Nanobody recognition of a helical surface on thiamine-monophosphate kinase

A surface that mixes charged and nonpolar side chains poses a double problem: a binder must cover the nonpolar groups while replacing the water it strips from the polar ones. This site on thiamine-monophosphate kinase (ThiL) from Prochlorococcus marinus was such a surface, with lysines, glutamates and histidines set among tryptophan and leucine side chains. All structures and binding effects described here were computed, and none was measured.

Target sequence: MLKEENTQEILHDLGEQEILNRLRKYMDYGQIDDDTALIKSYKKELIINTDMLVEDVHFSEITTNPNHIGWKAVATNLSDLACSGLEEVIGITVGLSAPSSTPWSWVDGVYTGIKAALNKFGGKLLGGDCSNGKQKTLCITALGTKGPLNLHRSNARPGDYLITSGPHGLSRLGLSLLLSDPITKSINVPNLLKEHAIKAHQEPQPPIKALQTLLKCKPYAMPWNAAATDSSDGLLEAIESLCRSSNCTAVVDHKNLPKHADWPSGKQWNDWCLEGGEDFELVVSLPPNWAKAWLKAMPCTKAIGRMKEGPAKAMWSNGETIQKAMDTKFEHF

Starting nanobody (VHH) sequence: QLQLVESGGGLVQAGGSLRLSCTASGFDYDMGWFRQGPGKEREFVASITISGGSTYYADSVKGRFTISRDNAKNTLYLQMNSLKSEDTAVYYCAAVWQWSTTQPREYNYWGKGTRVTVSS

Predicted structure:
Amino acid sequence: MLKEENTQEILHDLGEQEILNRLRKYMDYGQIDDDTALIKSYKKELIINTDMLVEDVHFSEITTNPNHIGWKAVATNLSDLACSGLEEVIGITVGLSAPSSTPWSWVDGVYTGIKAALNKFGGKLLGGDCSNGKQKTLCITALGTKGPLNLHRSNARPGDYLITSGPHGLSRLGLSLLLSDPITKSINVPNLLKEHAIKAHQEPQPPIKALQTLLKCKPYAMPWNAAATDSSDGLLEAIESLCRSSNCTAVVDHKNLPKHADWPSGKQWNDWCLEGGEDFELVVSLPPNWAKAWLKAMPCTKAIGRMKEGPAKAMWSNGETIQKAMDTKFEHF
Amino acid sequence: QLQLVESGGGLVQAGGSLRLSCTASGFDYDMGWFRQGPGKEREFVASITISGGSTYYADSVKGRFTISRDNAKNTLYLQMNSLKSEDTAVYYCAAVWQWSTTQPREYNYWGKGTRVTVSS
């Protein structure tokens, strides 16, 4: 039996029933045949999030393949849950829209990446839908239980340490490397940094381990409250969001920016560290005893500054307001 | 504690093929193959990311070796074709939590290795 067109099977030729049959291996037995998934009763609050990934908006074939796309779709949802105090991932649903001409291997790759992320971070593929559409689109809804930690941007207090869960700018550098941007060719980027940057862009890590360690490090008598937000829209935006919500000043030491060990010097590189997107780290404000415990327990964390009484803004330690250098704010409309 | 067990090593003639396997007690890691030849330091051969989306190869094996993973079977593979005498080594399966890399010291977990001998 010869394959049509001699190279790849496409969704049009497979049809809906065969596509569903092939997707069974990514779900619990029988789940694909049900219209709904049964969620067992929990005695805990539930948290839910929905994100969309759209071709040529959130991904492209130049910089990612289907496995990366599936992984990223899960990771971005789980990052949002982590910043709300996620305890346990229950599962996800996947809405997929793609042209009928799309190869099966593309869909199979996406689900392979989805399953890999779920295997690492928890949860099950609970169900979803597939539809014909002109532009490849993923819509993922993720469900989890809320843990005891009350994370809210408004919980920062003067005297707190400002801490990141990991280095920043890596995803932006990864993107530039994958696009072969001239700026990355004019400077000799060390191979280890290249590897980390590309991985950070293609297979981001949601800050679930950082959150779990943060919970374990809470001093016994301290309240379950902490200030946090994610840095998916950039580190500076995350810091400013904490300041606005808590009516505090963040004082950042330029030498303590959360850079990769091999991060180059220069204005462009500092701008990417502050304003590059898709880093998916926690930016947290903690009382000193909790901060010191977390920093010790998790080497990727870094104290980048202090929260102080003052106007709701981010400032350098010399008193100057931190100015946005890049016009990098992403808006859909 | 993650356990990694390699298999599939043996004696093979130059130009021949061999497939190595590594079974793991858990499989939510980036994975790699390393090798150590007689009197040499352990060197990178190939790696594959947890999603399966990215693969990397040492220059000496590109086009001849193929790394793959089967997450359903918790098994990592190395298909070795067009073998040469300089491919003679003990091959190690390795796993890393955060970052796949070519650097052996970054890997957190190692198998005991399987010997491959390529006869001329």

Numbering is sequential along each chain and follows no antibody scheme. At the outset, binder Ile50 and Ser51 lay against target Trp71, binder Thr49 and Ser51 hydrogen-bonded to target Glu203, and binder Trp99 rested on the target helix bearing His196, Lys199 and Ala200. Each step mutated the incumbent, the best design up to that point.

1. With Ile50Thr, the predicted affinity for the target fell sharply. Binder Ile50 had lain against Trp71 and Lys120, both on target helices, whereas the threonine variant had no reliable binding pose. Threonine keeps the branched shape but brings a hydroxyl, which was probably ill suited to an indole ring and the hydrocarbon stem of a lysine.

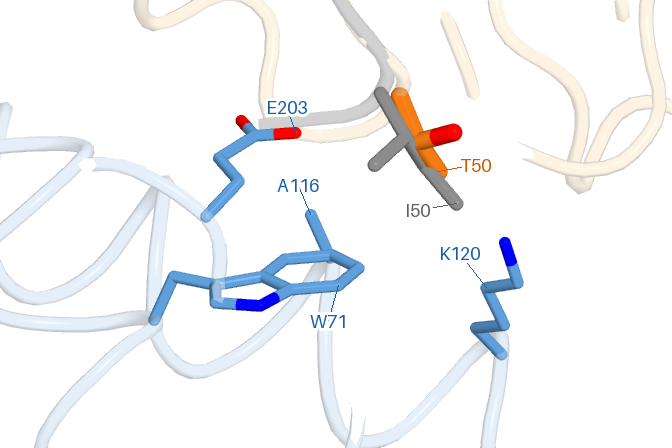
Close-up of Ile50Thr, with the old side chain in gray, the new one in orange, and target Trp71, Ala116, Lys120 and Glu203 in blue. Throughout, dashed lines are the polar contacts of just the one model drawn; the text follows the consensus of the predictions, so the two can differ.

2. With Gln98Phe in place, modelled binding dropped steeply. Gln98, in the binder's CDR3 loop, had only grazed target Lys199, yet its replacement left no dependable complex. So slight a contact did not explain the loss, although a rigid ring may have disturbed the loop beside binder Trp99.

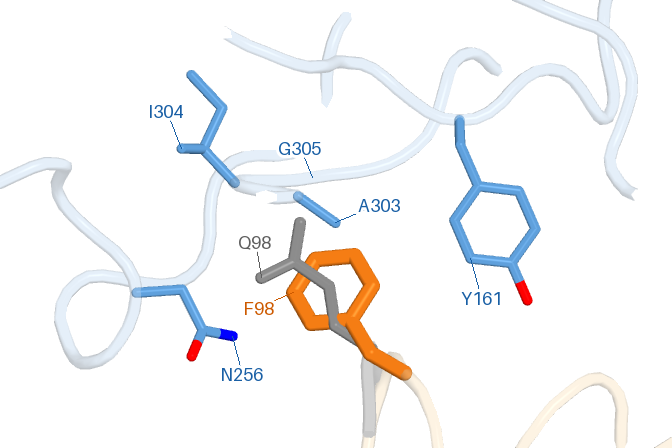
Close-up of Gln98Phe with target Tyr161, Asn256, Ala303, Ile304 and Gly305, the earlier binder superimposed on the new pose.

3. After Ile50Arg, the computed affinity was much lower, and the starting design remained the incumbent. No convincing pose replaced the one in which isoleucine met target Trp71 and Lys120. Arginine was presumably too long for that space, and it would have brought positive charge close to the lysine.

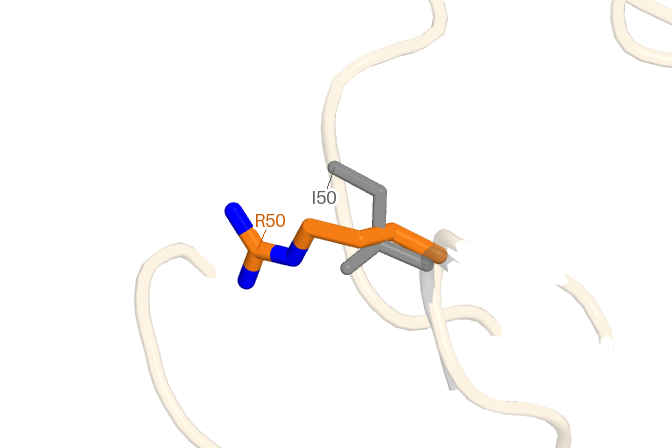
Close-up of Ile50Arg, with the earlier binder superimposed on the new pose.

4. The Ile50Val variant's engagement with the target was predicted to intensify, and it became the incumbent. Valine kept the contact with target Trp71 but no longer reached Lys120. Binder Tyr56 now met target Lys199, while binder Trp99 gained contact with target Gln205 and a hydrogen bond to the Glu203 backbone. In exchange, binder Asp30 lost its salt bridge to target Lys199, Ser51 its packing against target Asn67, and Ser54 its hydrogen bond to target Gln202. A smaller side chain that stayed nonpolar apparently let the binder settle differently.

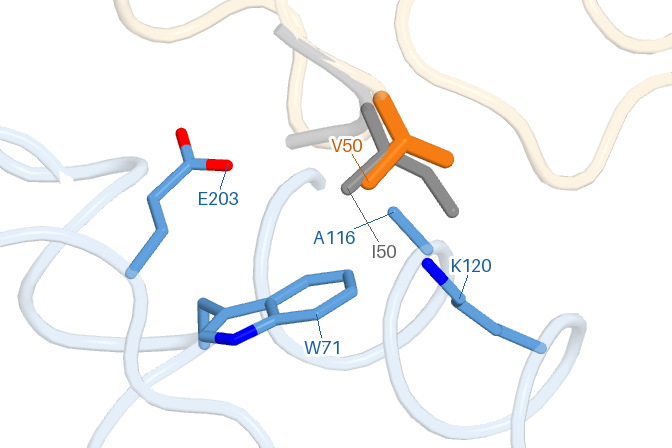
Close-up of Ile50Val with target Trp71, Ala116, Lys120 and Glu203.

5. Against the incumbent, Asp28Met was predicted to bind worse, and it was set aside. Asp28, in the binder's CDR1 loop, had leaned on target Lys120, but methionine found no steady partner. Binder Phe27 and Tyr29 came against that lysine, with Phe27 also meeting target Asn119, while binder Trp97 lost touch with target Lys120 and Lys209. Removing a negative charge near Lys120 may have cost more than the new aromatic contacts returned.

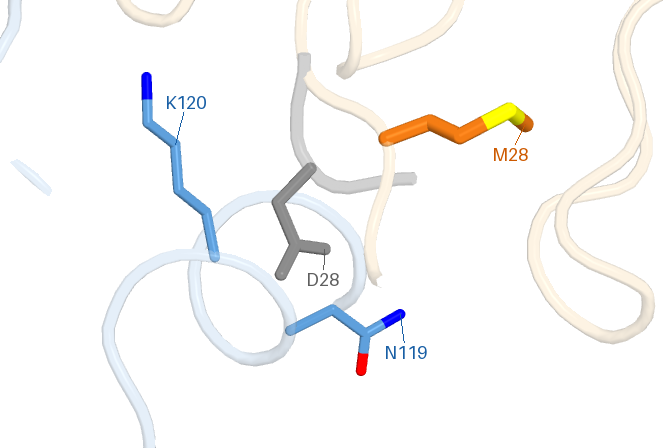
Close-up of Asp28Met with target Asn119 and Lys120.

6. Asp28Glu gave a binder expected to be tighter than the incumbent, and the mutation was carried forward with Val50. Glutamate preserved the contact with target Lys120, and binder Ser54 recovered its hydrogen bond to target Gln202. The extra methylene may have placed the acid more comfortably beside the lysine, although no salt bridge was seen.

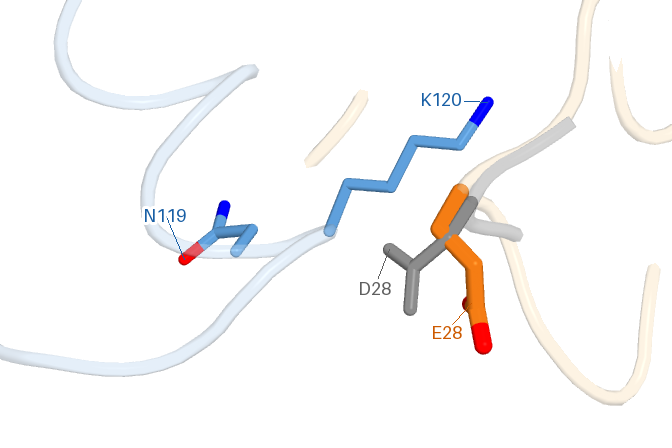
Close-up of Asp28Glu with target Asn119 and Lys120.

7. With Glu106Met, the computed affinity fell far below the incumbent's. Glu106, late in the binder's CDR3, had rested on target Leu192 and hydrogen-bonded to His196, about one helical turn away. The variant could not be placed with confidence. Methionine could in principle cover a leucine, so the missing carboxylate was the likelier cause.

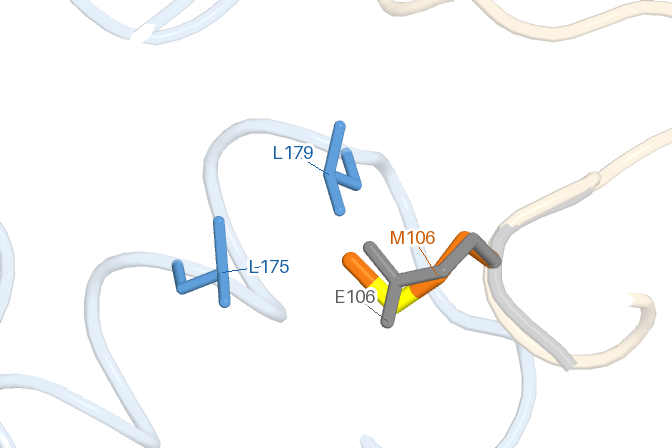
Close-up of Glu106Met with target Leu175 and Leu179, the earlier binder superimposed on the new pose.

8. With Tyr56Asp in place, predicted binding fell heavily, and the tyrosine was retained. Binder Tyr56 had lain against target Lys199, while the aspartate variant had no well-defined pose. An acid might seem a natural partner for lysine, but this position probably depended on the reach and broad face of the ring.

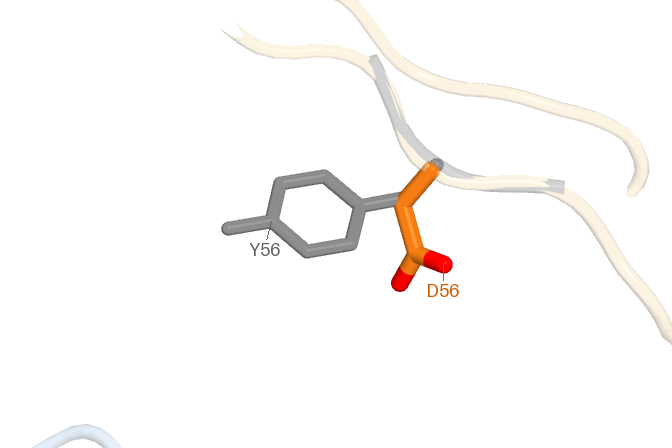
Close-up of Tyr56Asp, with the earlier binder superimposed on the new pose.

9. After Thr49Ser, the modelled affinity was higher, and Ser49 joined Val50 and Glu28 in the incumbent. Serine kept the hydrogen bond to Glu203, in a target loop, but gave up threonine's packing against that residue and target Lys199. Binder Ser54 gained contact with the lysine and again lost its bond to target Gln202. The hydroxyl seemed to be the useful part, and the methyl may have crowded its charged neighbours.

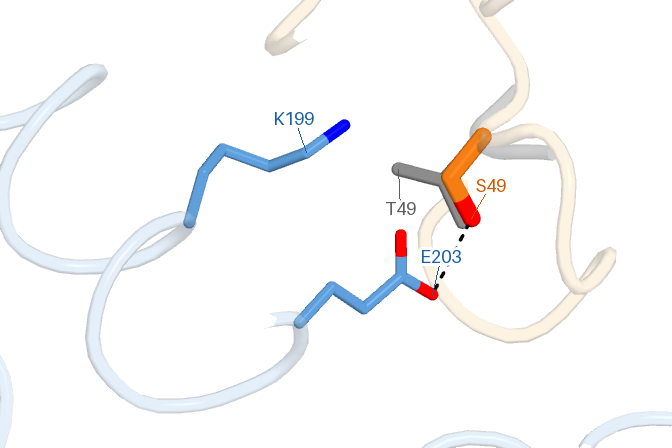
Close-up of Thr49Ser with target Lys199 and Glu203.

10. The Gln103Tyr variant's predicted engagement remained about steady, and the incumbent stood. Glutamine at this CDR3 position had merely brushed target Leu192, whereas tyrosine settled against it. The added contact brought no evident benefit, perhaps because it lay at the rim of the interface.

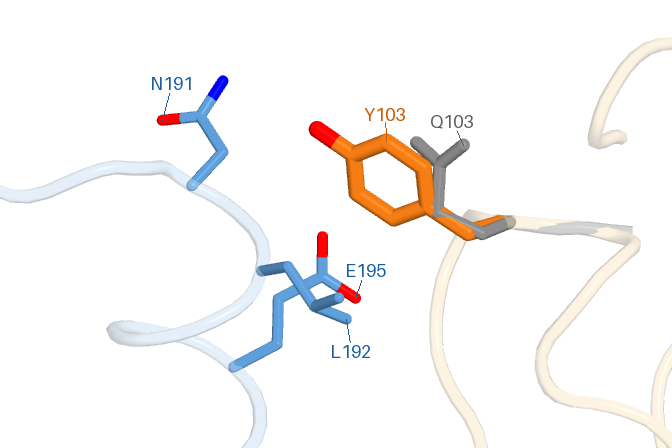
Close-up of Gln103Tyr with target Asn191, Leu192 and Glu195.

11. Compared with the incumbent, Glu106Ala was computed to bind far worse, and it was discarded. No trustworthy pose emerged. Alanine has neither the length with which glutamate reached target Leu192 nor a side-chain acceptor for target His196. Together with the methionine result, this suggested a need for the polar end of the side chain.

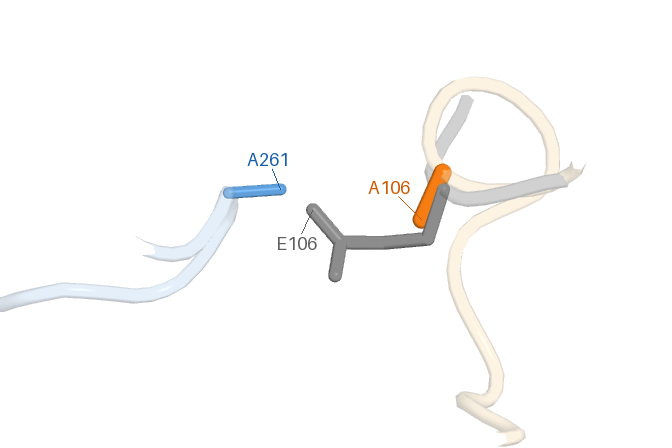
Close-up of Glu106Ala with target Ala261, the earlier binder superimposed on the new pose.

12. Gln103Asp yielded a binder predicted to be tighter than the incumbent, which it replaced. Like glutamine, aspartate only skimmed target Leu192, and nothing changed elsewhere, so the contacts did not explain the gain. A longer-range electrostatic effect or a steadier loop was possible.

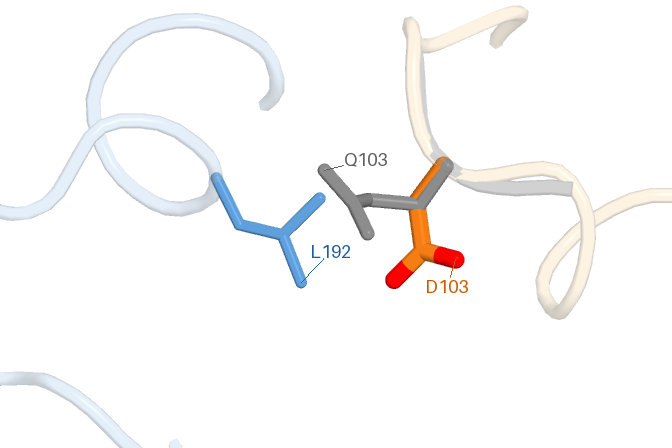
Close-up of Gln103Asp with target Leu192.

13. With Ser100Glu, the expected affinity fell greatly, and the serine stayed. Binder Ser100 had held target Lys199 through backbone and side-chain hydrogen bonds, which glutamate exchanged for a salt bridge. Binder Ser51 regained its packing against target Asn67, but binder Tyr56 left Lys199 and binder Trp99 drew away from target Leu170 and Ala200. Accommodating the longer side chain apparently cost more in aromatic packing and hydrogen bonding than the ion pair supplied.

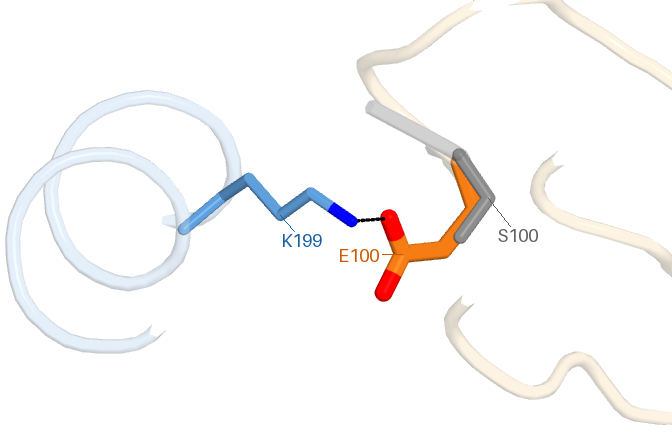
Close-up of Ser100Glu with target Lys199.

14. With Gly52Asn in place, modelled binding dropped far below that of the incumbent. Gly52, in the binder's CDR2 turn, had made only glancing contact with target Asn67, and the variant had no credible pose. The turn may have required glycine's backbone freedom, or simply lacked room for a side chain.

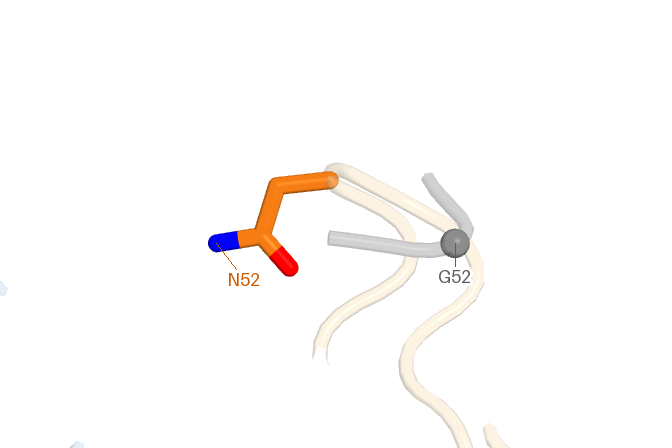
Close-up of Gly52Asn, with the earlier binder superimposed on the new pose.

The best design of the series carried Asp28Glu, Thr49Ser, Ile50Val and Gln103Asp. It was predicted to bind far better than the starting nanobody, and its interface was modelled with confidence.

Final sequence: QLQLVESGGGLVQAGGSLRLSCTASGFEYDMGWFRQGPGKEREFVASISVSGGSTYYADSVKGRFTISRDNAKNTLYLQMNSLKSEDTAVYYCAAVWQWSTTDPREYNYWGKGTRVTVSS

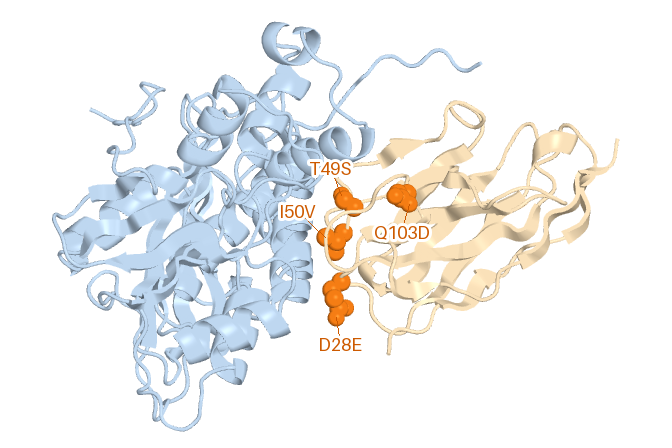
The whole final complex, with the target in pale blue, the binder in pale orange, and the side chains that differ from the start as orange spheres.

For this target, the predictions favored a binder that gripped the helix bearing Lys199 with both aromatic and polar groups. Binder Trp99 spread across target Leu170, His196, Lys199, Ala200 and Gln205. Lys199 also received the ring of binder Tyr56, hydrogen bonds from Ser100 and a salt bridge from Asp30, which was present again in the final model. Along the same helix, binder Thr102 hydrogen-bonded to target Glu195, and binder Glu106 to target His196.

Elsewhere on the binder, the predictions favored a small hydroxyl side chain at 49 for target Glu203, a compact nonpolar one at 50 for target Trp71, glycine at 52, glutamate at 28 beside target Lys120, and aspartate at 103. They weighed against polar or cationic replacements at 50, a bulky ring at 98, and removal of the acids at 28 and 106. They also disfavored adding acids at 56 or 100, where complementing the charge of target Lys199 appeared to be worth less than preserving the close fit around it.